# Designing a minibinder around an antitoxin's tryptophan

A tryptophan sits on a helix of our target, its broad ring flanked by charged and polar neighbors. The target is an antitoxin SocA-like Panacea domain-containing protein from Campylobacterales, possibly just one domain of it.

Target sequence: MKALDVAKYFLFLARSKEAGDTLSNLKIQKMLYYAQGYMLAIFEKPLFDDRIEAWTHGPVVKAVYEQFKKYGSNSISFDELEDFDTDCIANNKDAHELLVLIFDKYGSMGAWELREKTHEEYPWKSSHVASLGNEITQDTIATFFKEENKKEALRLKELQKNDMEINELWP

Starting binder: SSPYTPAEAQAILQEWKEANVEYNGGFKKEVASKPSPLSEDEQYAKMRASVLGTFREFAEANGLEGLYPEFEQFIDDMIAAR

Predicted structure:
């Protein structure tokens, strides 16, 4: 699927929540990155084929950035959902469930907090020094998130022994 | 040594400056709207350290260390004007 459709699905989830939980361009870029990473780690296939680039403030999908740059640092308007068909993602159960988990975990985090998190992780950290806008390859992303997912699986085994909820250990 | 000509180095510096003007707009809104145990000045000090550290890593990898004083001054001027 296209990264822009995934981004619009995050906006759809935000609209579906009460109290105007809204997303900026910067935050949506980070959520796309984490969604792709865990899709590659869990299902061993990409959620989208769009390039992810290492920009000054973290991972970015250029086409999605260009679509939403008109909002600057402001919340993206739900008018972007006009004529958006959610069925392309809602009917893909694995993608839908993953995107709900990513939205719940990262959607409440501040854009600064997400930026700092990506800056400490190997995919952005190893890619950003080579050139401005250098690609963060799918192989680099997959390798890192497979290790992150293994850590989560170990945490889940400990939680199942103690009956804690899975989302409390999600990285 | 740097793989960049002086003109290319200045263009890169300008791109870094512009990216941080845009970023500061969002950061300013988050400081104003999100609860924090840190004062505004403390939050900006952390942002400054992070932004300068990221530029230093890039500059060291690309032989652009000479640009650091100008970039640091730009960031300080941007923060002071907030």
């Amino acid at each position: 699927m296209k990264a822009l459709d995934v981004a619009k699905y995050f906006l759809f989830l935000a609209r579906s929540k009460e109290a105007g939980d809204t997303l900026s361009n910067l935050k949506i870029q980070k959520m796309l990155y984490y969604a792709q990473g865990y899709m590659l780690a869990i299902f061993e296939k990409p959620l989208f084929d769009d390039r992810i680039e290492a920009w000054t403030h973290g991972p970015v999908v250029k086409a999605v950035y260009e679509q939403f740059k008109k909002y600057g640092s402001n919340s993206i308007s739900f008018d972007e959902l006009e004529d958006f068909d959610t069925d392309c993602i809602a009917n893909n159960k694995d993608a839908h469930e993953l995107l709900v988990l990513i939205f719940d975990k990262y959607g409440s985090m501040g854009a600064w907090e997400l930026r700092e998190k990506t800056h400490e992780e190997y995919p952005w950290k190893s890619s950003h020094v080579a050139s401005l806008g250098n690609e963060i390859t799918q192989d680099t992303i997959a390798t890192f998130f497979k290790e992150e997912n293994k850590k989560e699986a170990l945490r889940l085994k400990e939680l199942q022994k103690n009956d804690m909820e899975i989302n409390e250990l999600w990285p | 040594s740097s793989p960049y000509t002086p003109a290319e180095a200045q263009a890169i510096l300008q791109e870094w400056k512009e990216a941080n003007v845009e970023y500061n707009g969002g950061f300013k809104k988050e400081v104003a709207s999100k609860p924090s145990p840190l004062s505004e000045d403390e939050q900006y000090a952390k942002m400054r350290a992070s932004v300068l550290g990221t530029f230093r890593e890039f500059a060291e990898a690309n032989g652009l260390e000479g640009l650091y004083p100008e970039f640091e001054q730009f960031i300080d001027d941007m923060i002071a004007a907030r």

The binder, 82 residues long, lays two helices around that tryptophan, W112. Each candidate is compared with the parent sequence, the best design up to that point. All structures and binding effects here are computed estimates that only experiments could confirm.

## Both flanks of the site

The first candidate combines G26E and F58Y. The binder's G26, in helix 1, grazes target S73, while F58, in helix 2, rests against target V129 and S131. The predicted result is an improvement, and both swaps are carried forward.

E26 hydrogen-bonds to target S24 and reaches L26, S73 and A111, and Y58 adds contact with target L132. Filling the space beside a glycine plausibly helps, but this candidate cannot separate the two swaps.

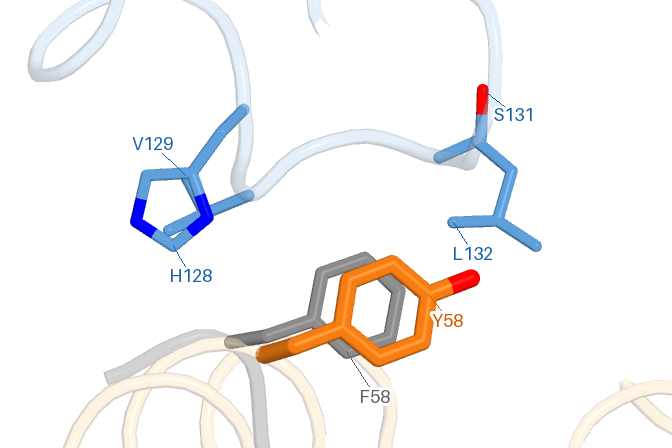
F58Y beside target H128, V129, S131 and L132, with the old side chain gray, the new one orange and target residues blue. Throughout, dashed lines are the polar contacts of just the one model drawn; some don't hold up in repeat predictions, and the text doesn't count them.

## Around the target's R115

Y23D replaces a helix 1 tyrosine that touches target L26, H57, A111, W112 and R115 and hydrogen-bonds to target K30. The outcome is a large predicted loss of binding, so the parent stays. The variant has no reliable docked position, perhaps because a short aspartate leaves much of the ring's space empty.

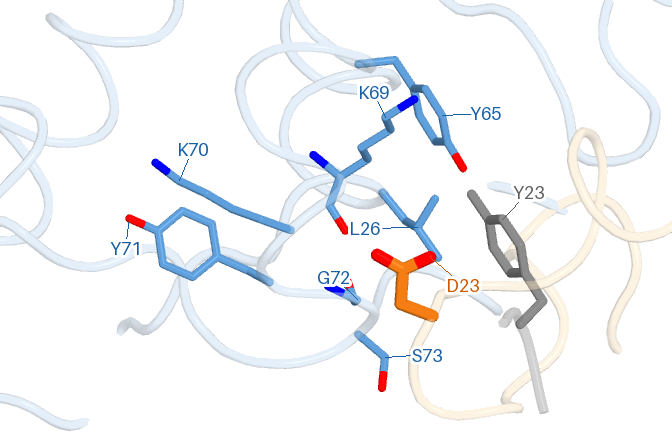
Y23D overlaid on the parent's pose, with target L26, Y65 and K69 through S73.

In helix 2, S50V changes a serine that hydrogen-bonds to target R115 and E116. This variant is expected to bind worse and is set aside. Valine only brushes R115, and its lack of a hydrogen-bonding group is the likely cost.

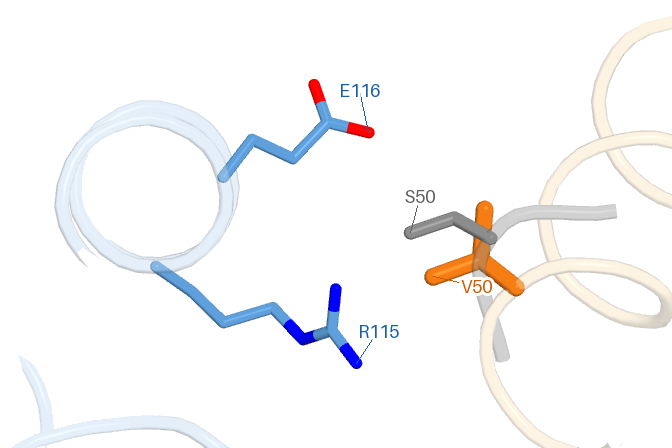
S50V beside target R115 and E116.

## Near the target's T56 and H57

W16F shrinks a helix 1 aromatic residue that leans on target T56. The prediction is an improvement, and F16 joins the parent sequence. It touches both T56 and L132, while the binder's T54 gains a hydrogen bond to target H119. The smaller ring may let the helices settle more snugly.

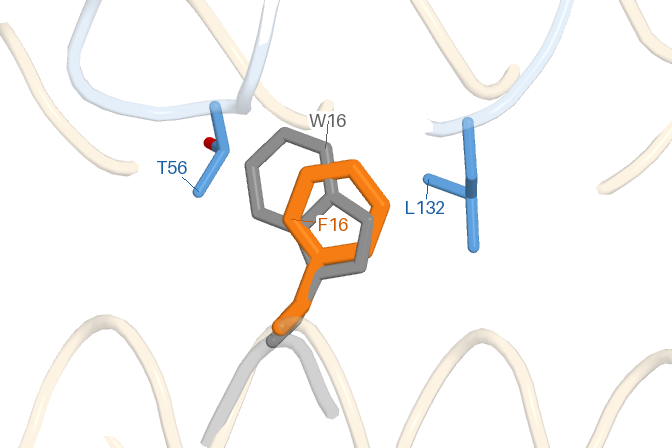
W16F with target T56 and L132.

Y23D now returns in the F16 background, where the tyrosine still touches target L26, H57, A111, W112 and R115 and bonds to K30. The outcome is a predicted gain in binding, and D23 is kept.

The aspartate forms a salt bridge with target R115, hydrogen-bonds to H57 and stays against W112, a sensible fit for a negative charge. Only W16F separates this candidate from the earlier Y23D, and the contacts do not explain the reversal. The benefit may depend on context or partly reflect uncertainty in the prediction.

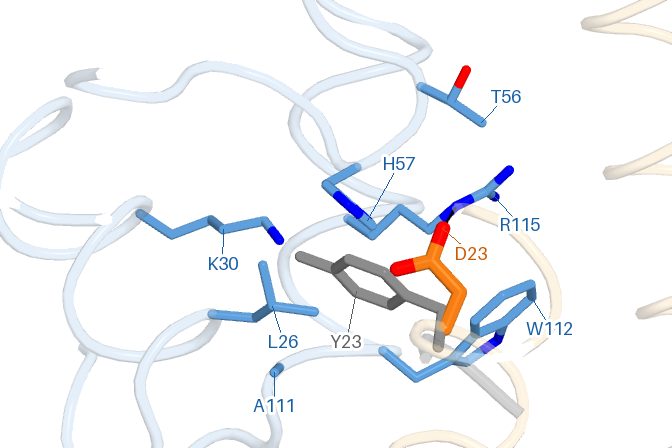
Y23D among target L26, K30, T56, H57, A111, W112 and R115.

## The edges of the interface

Y58F removes the hydroxyl from the binder tyrosine lying against target V129, S131 and L132. The variant is predicted to bind about as well, and the parent keeps Y58. Phenylalanine touches the same residues, so the ring appears to do the work. That hints that G26E drove the first candidate's gain, though it was never tried alone.

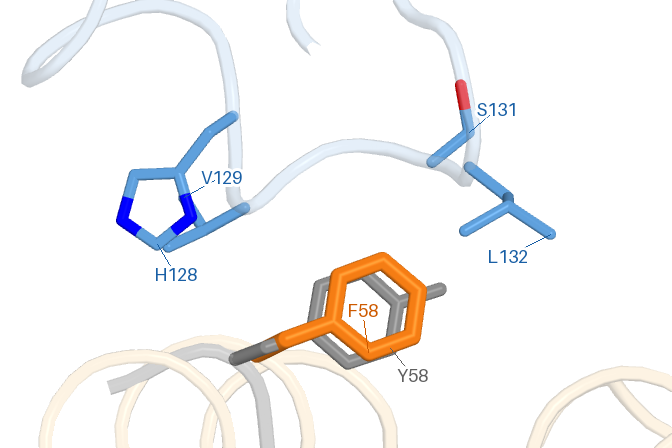
Y58F beside target H128, V129, S131 and L132.

G25A adds a methyl group in helix 1, where glycine skims target S73. The computed effect is neutral, and G25 stays. Alanine makes the same glancing contact, suggesting that this position contributes little.

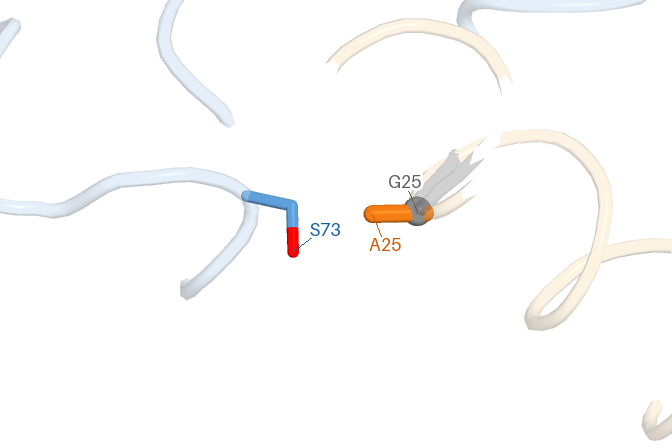
G25A near target S73.

## Around the target's W112

V51D puts a charge in helix 2, where valine lightly touches target W112 and R115. The outcome is a steep predicted loss of binding, and the swap is dropped. No dependable complex emerges. Despite the nearby arginine, aspartate may be costly to shield from water here, or may unsettle the helix.

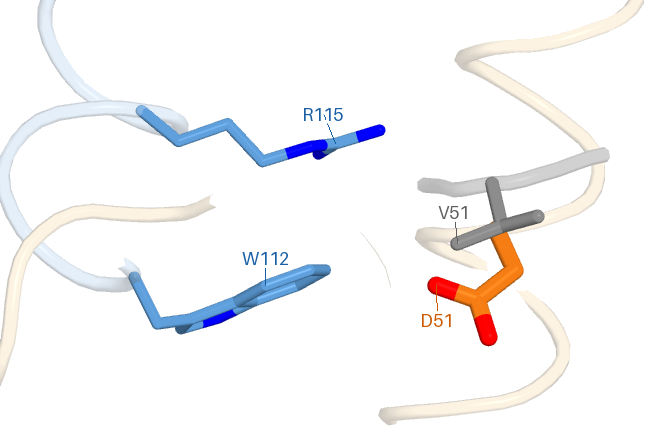
V51D overlaid on the parent's pose, with target W112 and R115.

F27Q replaces the helix 1 phenylalanine that sits against target W112. This variant is predicted to bind far worse, with no trustworthy placement, so F27 stays. A flexible, polar amide is probably a poor substitute for ring-to-ring contact.

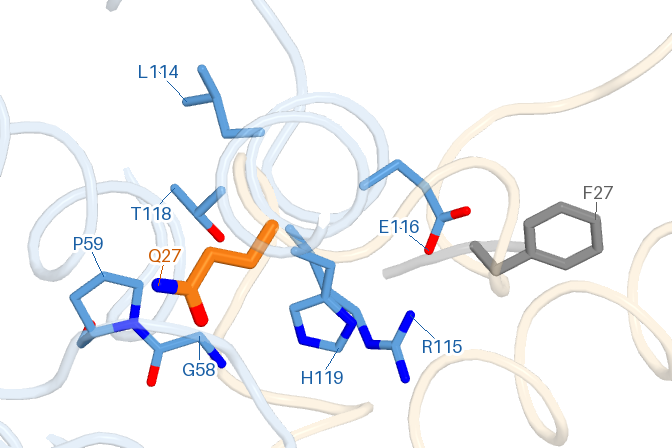
F27Q overlaid on the parent's pose, with target G58, P59, L114, R115, E116, T118 and H119.

F27G removes that same W112-facing side chain entirely. The prediction is a major setback, and the parent is unchanged. The binding position is again uncertain, plausibly because glycine leaves a gap and loosens the helix.

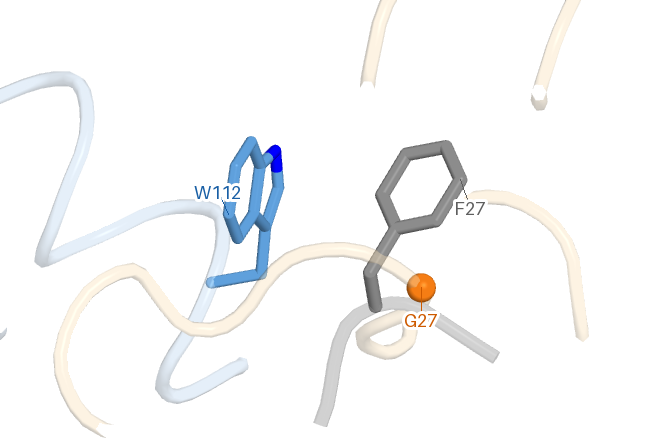
F27G overlaid on the parent's pose, with target W112.

M47Q changes the methionine that meets target W112 from helix 2. The computed outcome is a large loss of binding, so M47 remains. The variant finds no convincing fit. Glutamine is similar in length, which points to methionine's nonpolar character as the useful feature.

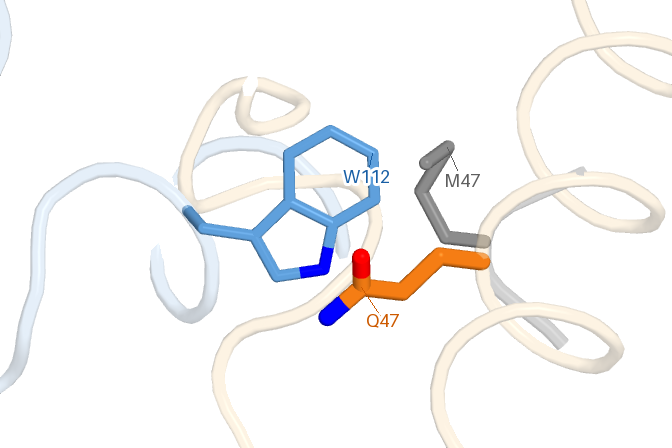
M47Q overlaid on the parent's pose, with target W112.

## Along helix 2 and across to helix 1

E57L replaces a binder glutamate that forms a salt bridge with target K125 and hydrogen-bonds to H128. The variant is expected to bind worse and is not kept. Leucine makes no lasting target contact, presumably because it offers these polar partners neither a charge nor a hydrogen bond.

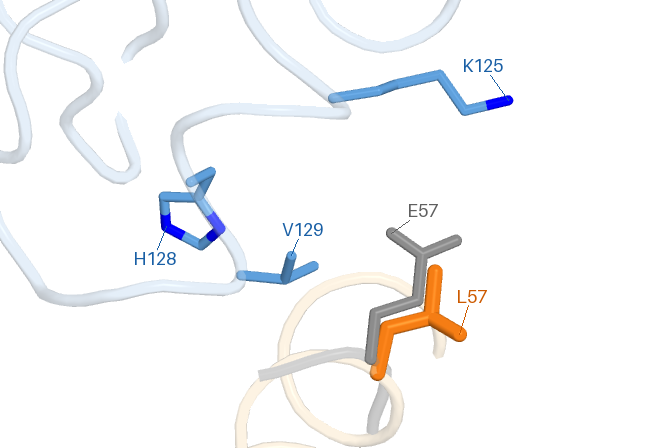
E57L with target K125, H128 and V129.

In helix 1, F27M puts methionine in place of the ring against target W112. The prediction is a severe setback, with no reliable docking, and F27 stays. Taken with glutamine and glycine, this suggests that the position needs a flat, rigid ring, and that being hydrophobic is not enough.

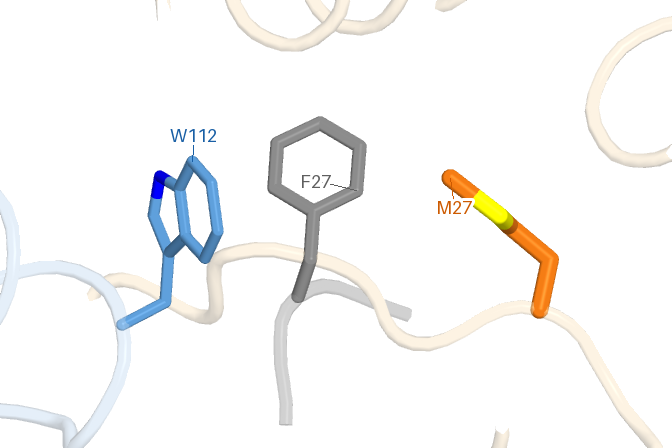
F27M overlaid on the parent's pose, with target W112.

Another candidate pairs T54D with Y58F in helix 2. T54 hydrogen-bonds to target H119 and touches W124, while Y58 covers target V129, S131 and L132. The outcome is a large predicted loss of binding, and neither swap is kept.

The complex cannot be modelled with confidence. Since Y58F alone is neutral in this parent, T54D is the likely cause, perhaps because it forces a charge against the W124 ring.

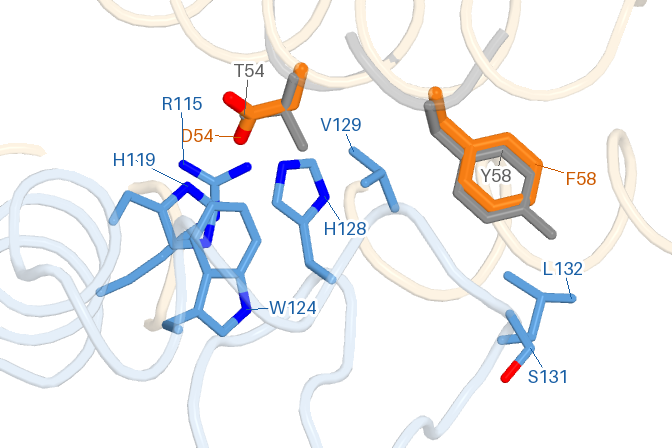
T54D and Y58F overlaid on the parent's pose, with target R115, H119, W124, H128, V129, S131 and L132.

S50H enlarges the binder serine that bonds to target R115 and E116. The variant is predicted to bind about as well, and S50 stays. Histidine touches target E116 and hydrogen-bonds to H119. Unlike valine, it replaces the lost polar bonding, which may explain why it is tolerated.

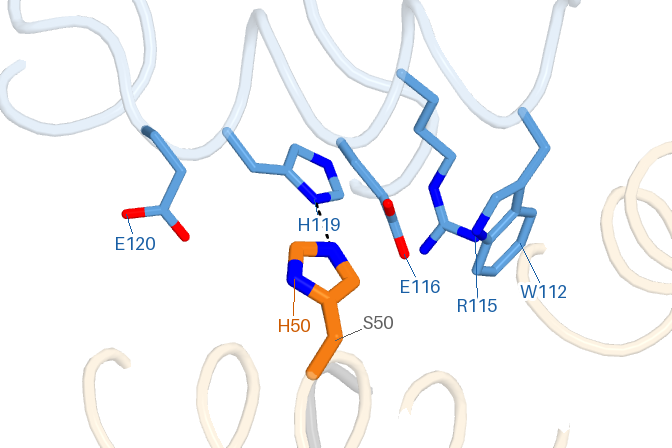
S50H among target W112, R115, E116, H119 and E120.

## What this target wants

The best design carries W16F, Y23D, G26E and F58Y. Its modelled interface is confident, and it is predicted to bind far better than the starting binder.

Final sequence: SSPYTPAEAQAILQEFKEANVEDNGEFKKEVASKPSPLSEDEQYAKMRASVLGTFREYAEANGLEGLYPEFEQFIDDMIAAR

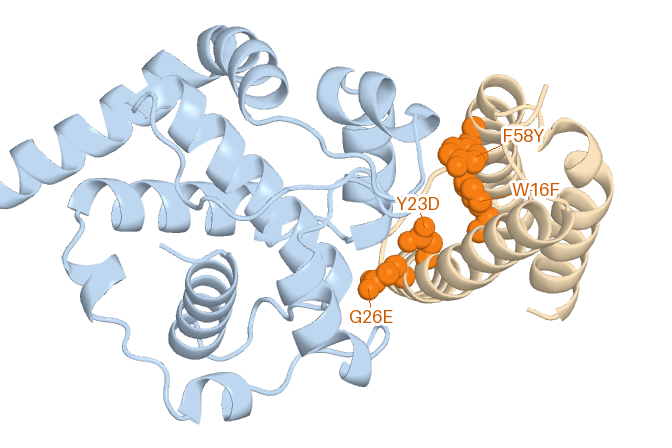
The final complex, with the target pale blue, the binder pale orange and side chains that differ from the start as orange spheres.

The predictions favor nonpolar cover for target W112, with an aromatic ring at binder position 27 and methionine at 47. They also favor phenylalanine at 16, against target T56 and L132, and either phenylalanine or tyrosine at 58, along target V129 to L132.

Around that core, they favor matched polar partners: serine or histidine at binder position 50, threonine at 54 for target H119, and glutamate at 57 for target K125 and H128. Aspartate at 23 pairs with target R115 and H57, but is favored only alongside F16. Glutamate at 26 probably helps by reaching target S24.

The swaps they argue against are those that remove the ring at 27, put glutamine at 47, introduce aspartate at 51 or probably 54, or trade the polar side chains at 50 and 57 for purely nonpolar ones.